# Minibinder mutations against a Trichomonas vaginalis actin-binding protein

The target was the cofilin/tropomyosin-type actin-binding protein of Trichomonas vaginalis.

Target sequence: MSDCSDPAIREAYEEVRKDDIDTNWLLITYAEGSDKVWTLVGKGNGGLDELKEHLNENFRGFGYLRCTTGDELSVRSKFVFITFCGDKVRLIHRTKLTVHKADVIRVIEQISISVDVSHVNDLTMEDINARLNKAGGAHYTN

Starting binder: LILFIFIKKLQREIRELLRELREYDREELEDFKEDLEKFREYLKEEIRPSPNSRNSREYMKEYRKFIEEAIRELERYLR

Folding the sequences together gives this model.
């Protein structure tokens, strides 16, 4: 299993979760030279487009994104857990990533939906919003 | 929950990996076996099947058996 205890990760998680702080995404990957220790790649307030700037075909890791759904009178925050494993990542490392997800969700606890992608172009707000609507059963998008 | 989403994916990935064991060296496979052993313990302690659904309990029982068999297959290969 893997070590997700770096305080920077939990601190970034709390920033994204809190709604009253501009930070709306974080991204983690393995520390350099390790497939056992998680480290924070980045966080920011530029949403999915900013998160995607870090992704490529060799990247493997997890993202956490705050989205707002609903209409003007009923805005709700929803939290998306993103699994990204580029298509050049070997199967054994992809499988380890999937196993190690169990360690990460002990830290990143508030999750509305989970998405799993291998190509940056498949990661879109259109797909995320569609998944949020399906999971909620009610219409949340505006 | 999140568990159901990733355990199905993990099952498919493990099946694929077990079909190509000779593509990996001993150290890689031993490290992966250790990950599965700890994941087996994770399934016992952190995630309990819901008592409300027979299908969920049966699925989780079969899934635990799958993980046990995958570990035994790795052990046989590494012997």
């Amino acid at each position: 299993m893997s070590d997700c205890s770096d305080p920077a990760i939990r601190e970034a998680y709390e920033e994204v979760r809190k709604d009253d702080i501009d930070t709306n995404w974080l991204l983690i990957t393995y520390a350099e030279g390790s497939d056992k220790v998680w480290t924070l790649v980045g966080k920011g307030n530029g949403g999915l487009d900013e998160l995607k700037e870090h992704l490529n075909e060799n990247f493997r890791g997890f993202g956490y994104l705050r989205c707002t759904t609903g209409d003007e009178l009923s805005v709700r925050s929803k939290f998306v857990f993103i699994t990204f494993c580029g298509d050049k990542v070997r199967l054994i490392h992809r499988t380890k990533l999937t196993v190690h997800k169990a360690d990460v969700i002990r830290v990143i606890e508030q999750i509305s939906i989970s998405v799993d992608v291998s190509h940056v172009n498949d990661l879109t707000m259109e797909d995320i919003n569609a998944r949020l609507n399906k999971a909620g059963g009610a219409h949340y998008t505006n | 929950l999140i568990l159901f989403i990733f355990i199905k994916k993990l099952q498919r990935e493990i099946r694929e990996l077990l079909r190509e064991l000779r593509e990996y060296d001993r150290e890689e496979l031993e490290d992966f076996k250790e990950d599965l052993e700890k994941f087996r313990e994770y399934l016992k302690e952190e995630i309990r099947p819901s008592p409300n659904s027979r299908n969920s309990r049966e699925y989780m029982k079969e899934y635990r058996k799958f993980i046990e068999e995958a570990i035994r297959e790795l052990e046989r290969y590494l012997r």

All structures and effects on binding below are a model's predictions, presumably reasonable but never measured.

## I2V and L36I

The candidate with I2V and L36I scored about level with the starting binder, which remained the template. Shortening residue 2, in helix 1, lost its contact with target I111, suggesting that this contact mattered little. In helix 2, I36 only grazed target V99, as leucine had.

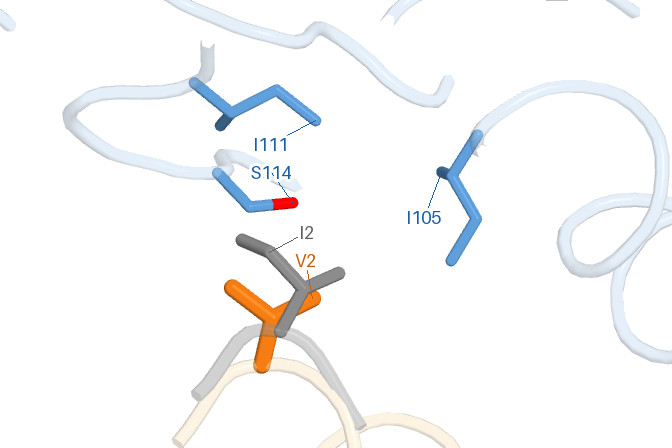
I2V near target I105, I111 and S114, with the old side chain gray, the new one orange and target residues blue. In every panel, a dashed line is a polar contact in that particular model; only those that persist from model to model count as bonds in the text.

## F6W and L17V

Together, F6W and L17V were predicted to boost binding, and this candidate became the template. In helix 1, F6 had rested against target T98, K101 and A102. The larger tryptophan kept K101 and A102, reached I105 and hydrogen-bonded to the T98 backbone, as its ring NH allows. V17 retained target L91 and I92 and added T95, while binder I2 left target I111. Either mutation could have supplied the gain.

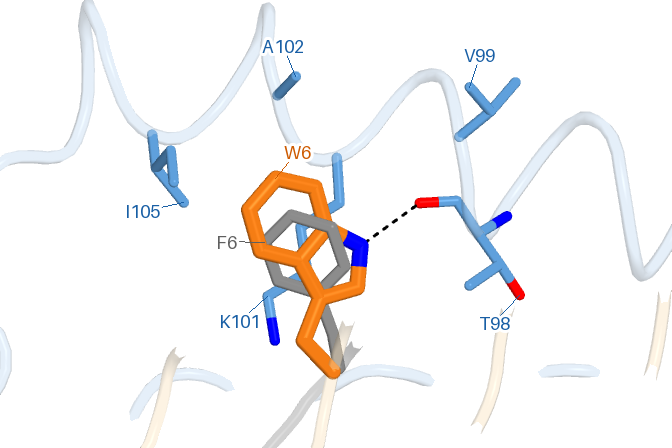
F6W with target T98, V99, K101, A102 and I105.

## W6Y and K38L

W6Y with K38L was inferior by the score and was dropped. Tyrosine hydrogen-bonded to the backbone of target T98 and V99 but gave up A102 and I105, so tryptophan's broader nonpolar surface may have been worth more. In helix 2, L38 lay against target M1, as lysine had.

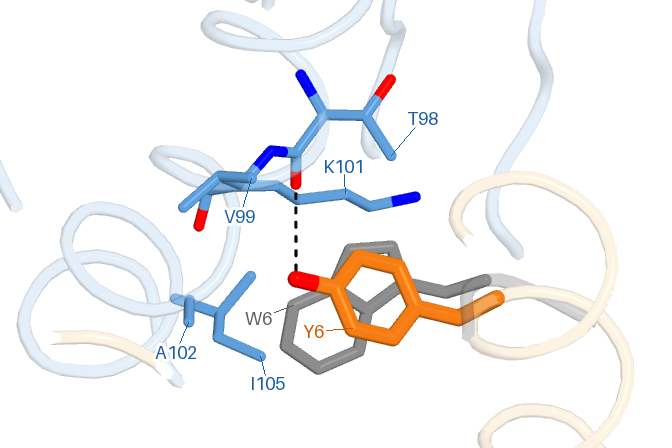
W6Y with target T98, V99, K101, A102 and I105.

## E28R and K38W

Combining E28R and K38W was predicted to diminish binding sharply, so the template stayed. The complex could not be modelled reliably, leaving the new contacts unknown. Binder E28, in helix 2, had formed a salt bridge with target R90, which arginine might repel. The bulky tryptophan may also have fitted poorly beside target M1.

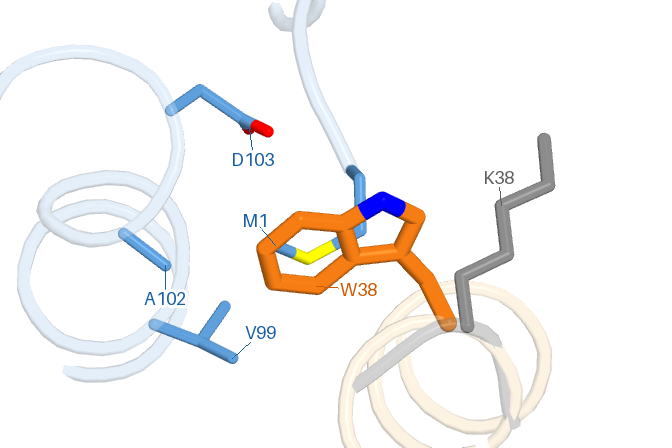
K38W, laid onto the earlier design's pose, with target M1, V99, A102 and D103.

## E28K and F39Y

By the score, E28K plus F39Y was inferior and was not kept. K28 lay against target I92, and the salt bridge to R90 was gone. In helix 2, Y39 kept phenylalanine's contact with target V99 and added M1, while binder W6 lost target I105. The charge reversal was a plausible cause, although the added hydroxyl could have contributed.

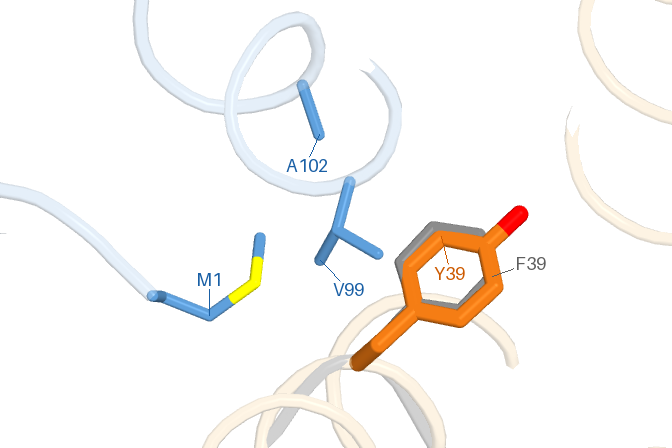
F39Y with target M1, V99 and A102.

## I14N and E28D

A large loss of binding was predicted for I14N with E28D, and both were discarded. Aspartate kept the negative charge but, being shorter, only brushed target R90 and I92 and made no salt bridge. Residue 14, in helix 1, hardly met target T95 before or after, so any cost of the polar asparagine may have lain in the binder's own packing.

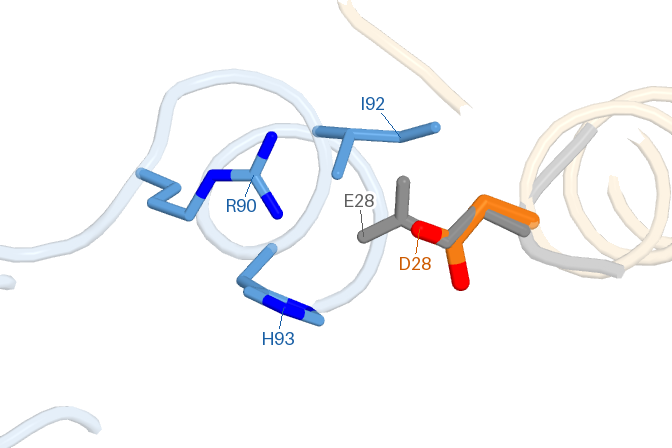
E28D with target R90, I92 and H93.

## I2E and E13L

The pair I2E and E13L was superior by the score and became the new template. In helix 1, E13 had contacted target R94 and T95 and hydrogen-bonded to T98. Leucine gave up that bond but nestled against the same residues, whose carbon-rich portions may favor a nonpolar partner. Residue 2 stayed marginal, near target S114. This pointed toward L13, although the mutations were not separated.

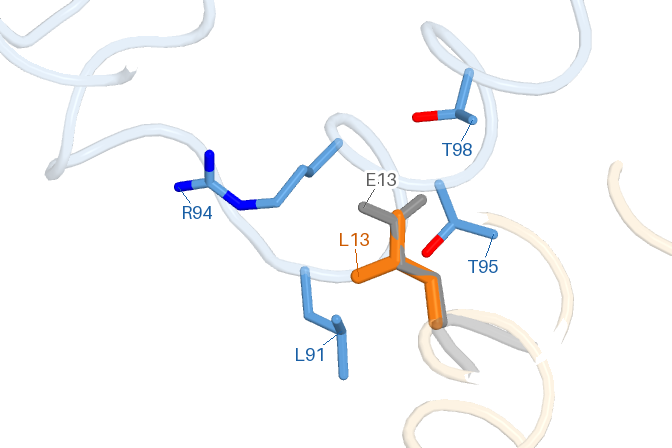
E13L with target L91, R94, T95 and T98.

## V17I and L36W

V17I and L36W gave a far inferior score, leaving the template in place. I17 kept target L91 but lost T95, and W36 lost even leucine's faint contact with target V99. Binder D35 also stopped packing against target H100. These modest changes hardly explained the drop; the large tryptophan may have crowded the binder's helices.

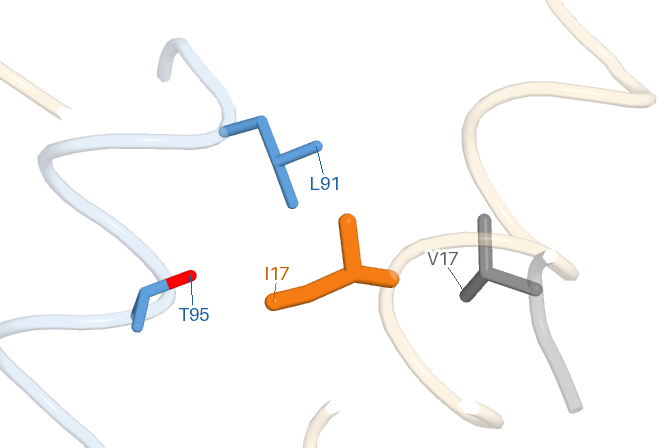
V17I, with the old binder laid onto the new pose, beside target L91 and T95.

## E16K and F39N

With E16K and F39N, predicted binding diminished greatly, and neither was retained. In helix 1, K16 touched target L91 just as glutamate had. The template's F39 covered target V99 and A102, whereas the small, polar asparagine reached only V99, probably a poor match for this nonpolar patch. Binder W6 also lost target I105, and binder D35 its salt bridge to target K96.

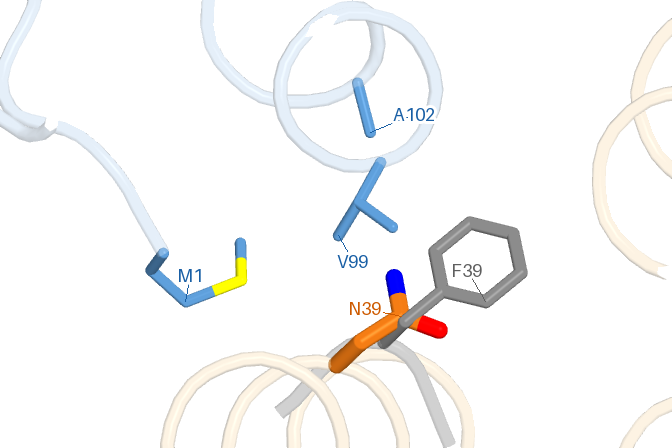
F39N with target M1, V99 and A102.

## K38H and Y42F

K38H with Y42F left predicted binding essentially unchanged, and the template stood. H38 kept the contact with target M1 and added a hydrogen bond to D103, without evident benefit. In helix 2, F42 met target A102 as tyrosine had, suggesting that the hydroxyl was dispensable.

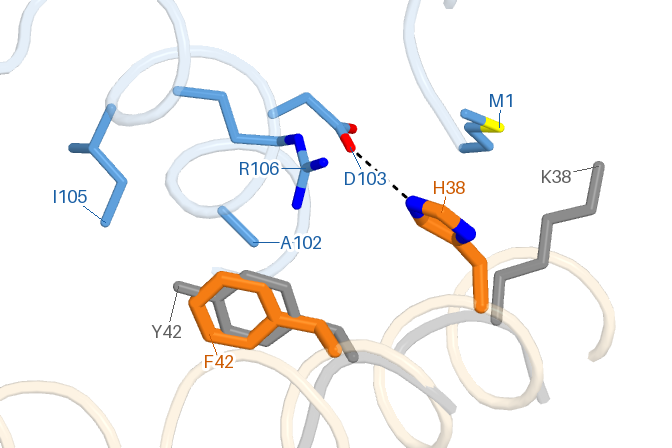
Y42F and K38H with target M1, A102, D103, I105 and R106.

## K38H and E45R

Pairing K38H with E45R made no real difference to the score, so neither was adopted. Histidine again replaced lysine against target M1, this time without bonding to D103. Residue 45, in helix 2, had no lasting target contact with either charge, which probably explained the tolerance.

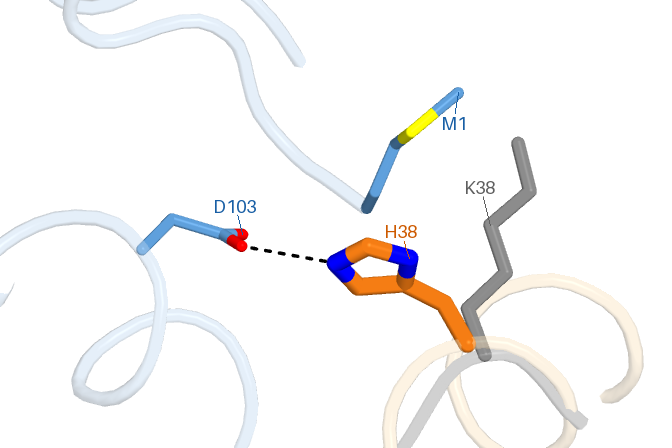
K38H with target M1 and D103.

## E16L and F39L

The E16L and F39L candidate was predicted to diminish binding and was set aside. L16 preserved the contact with target L91. L39, though nonpolar, only skimmed target M1 and V99 and lost A102, while binder W6 lost target K101 and I105. Hydrophobicity alone seemed insufficient at position 39, where phenylalanine's size and shape may have mattered.

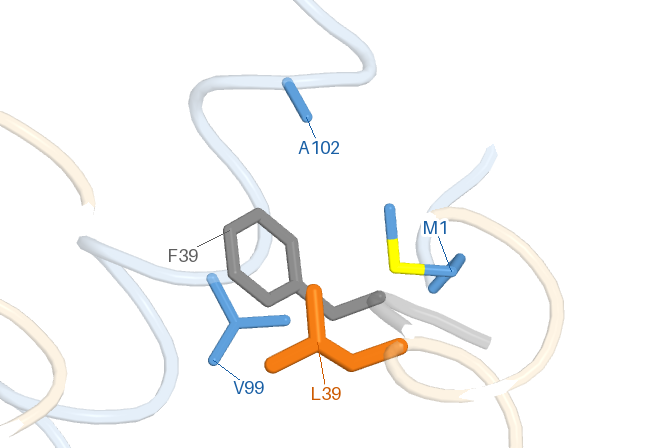
F39L with target M1, V99 and A102.

## D35S and L74M

D35S and L74M together proved inferior by the score and were not carried forward. Binder D35, in helix 2, had formed salt bridges with target K36 and K96 and hydrogen bonds with H100 and the M1 backbone. The short, neutral serine lost that network, the likeliest cause. Residue 74, in helix 3, stayed off the interface, though an effect on the fold remained possible.

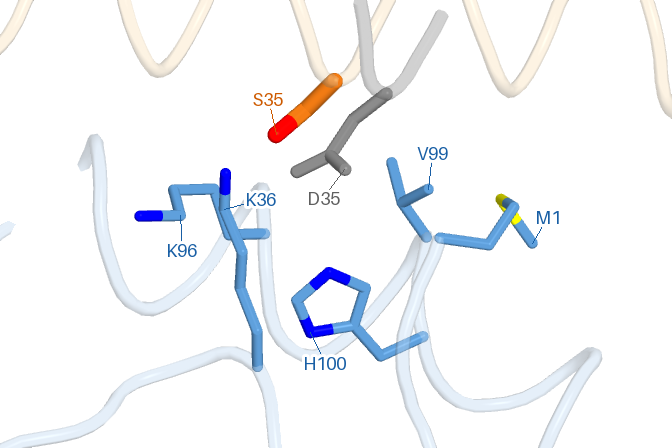
D35S with target M1, K36, K96, V99 and H100.

## F32L and K38H

The score held about steady with F32L and K38H, and the template was retained. In helix 2, F32 had covered target I92 and T95; the smaller leucine kept only I92. New contacts, binder E28 with target I92 and binder D35 with target V99, may have compensated. H38 stayed against target M1.

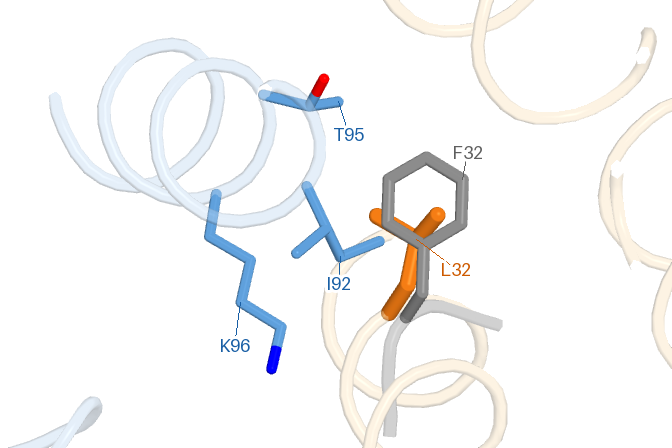
F32L with target I92, T95 and K96.

## K38H and S56R

Neither a boost nor a loss in binding was predicted for K38H with S56R, so the template stayed. H38 lay against target M1 and hydrogen-bonded to D103, a bond that again brought no apparent gain. Residue 56, in helix 3, made no persistent target contact as serine or arginine.

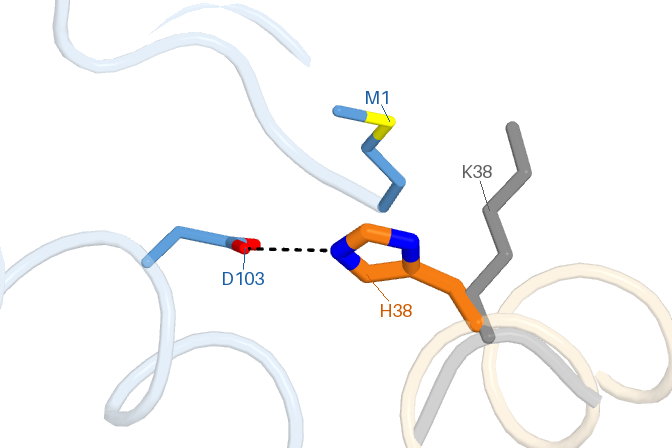
K38H with target M1 and D103.

## E2S and E16D

E2S and E16D scored on a par with the template and did not replace it. Binder E2 had only skirted target I113 and S114, and serine let go altogether, further suggesting that position 2 contributed little. The shorter D16 still reached target L91.

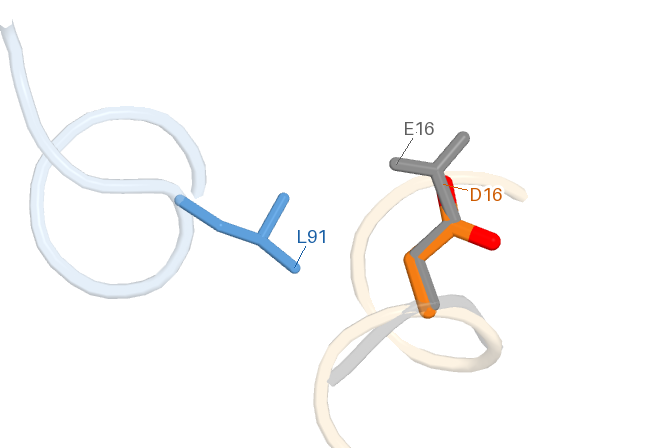
E16D with target L91.

## K9V and E23Q

Predicted binding barely moved with K9V and E23Q, and neither was kept. In helix 1, valine removed K9's packing and salt bridge with target D116, perhaps an exposed pairing that water could readily replace. Residue 23, also in helix 1, remained only loosely in touch with target R90.

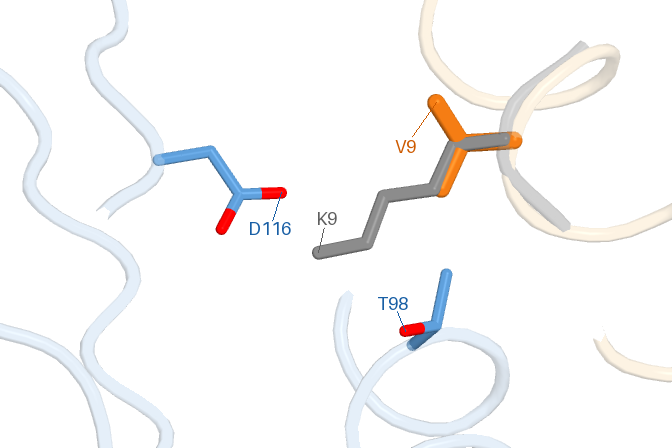
K9V with target T98 and D116.

## L13M and I14H

L13M combined with I14H was far inferior by the score and was discarded. Methionine kept leucine's contacts with target R94, T95 and T98. H14 pressed against T95, which isoleucine had only grazed, while binder V17 lost T95 and binder W6 lost target K101 and I105. As with asparagine, a polar residue at 14 may have disturbed how helix 1 sat, though neither was tested alone.

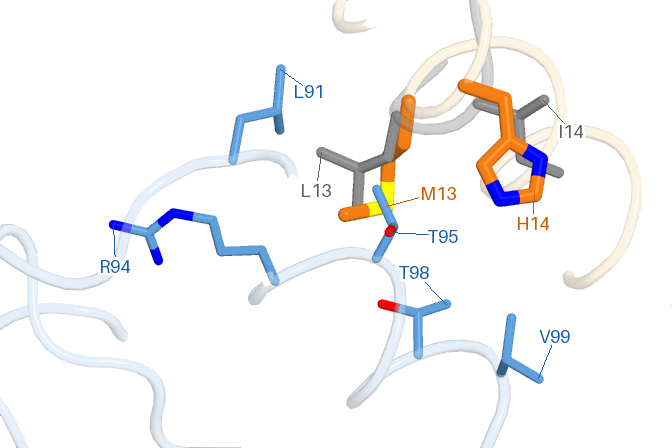
L13M and I14H with target L91, R94, T95, T98 and V99.

## What the predictions favor

The best design carried I2E, F6W, E13L and L17V. It was superior to the starting binder by the score, and its interface was predicted with confidence.

Final binder: LELFIWIKKLQRLIREVLRELREYDREELEDFKEDLEKFREYLKEEIRPSPNSRNSREYMKEYRKFIEEAIRELERYLR

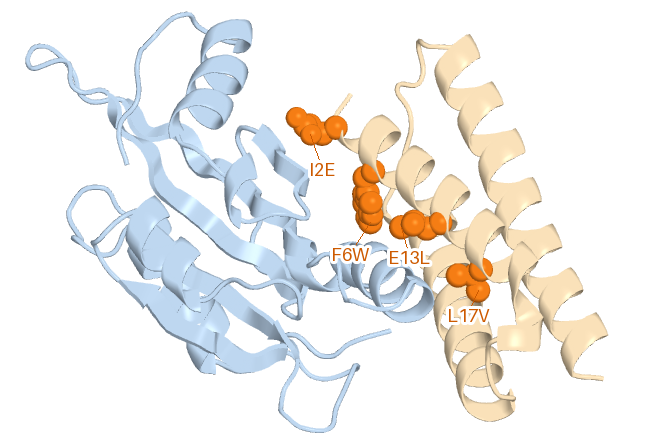
The final complex, with the target pale blue, the binder pale orange and side chains that differ from the start as orange spheres.

The predictions favor a nonpolar binder face along the target's helical surface from L91 to I105. On helix 1, this means tryptophan at 6, reaching target I105 and bonding to the T98 backbone, leucines at 10 and 13 around T98, and valine at 17 against L91 and T95. On helix 2, it means phenylalanine at 39 over target V99 and A102, with nonpolar residues at 32 and 42.

Acidic binder residues complete the modelled interface: E28 reaches target R90, and D35 engages target K36, K96 and H100. Binder D31 and E46 also form salt bridges but were never varied. Binder positions 2, 9, 23, 45 and 56 appear permissive, and 38 accepts histidine.

Because mutations came in pairs, individual effects remain inferences. With that caveat, the predictions argue against shortening or reversing the charge of binder E28, neutralizing D35, replacing W6 or F39, putting a polar residue at 14, or placing tryptophan at 36 or 38.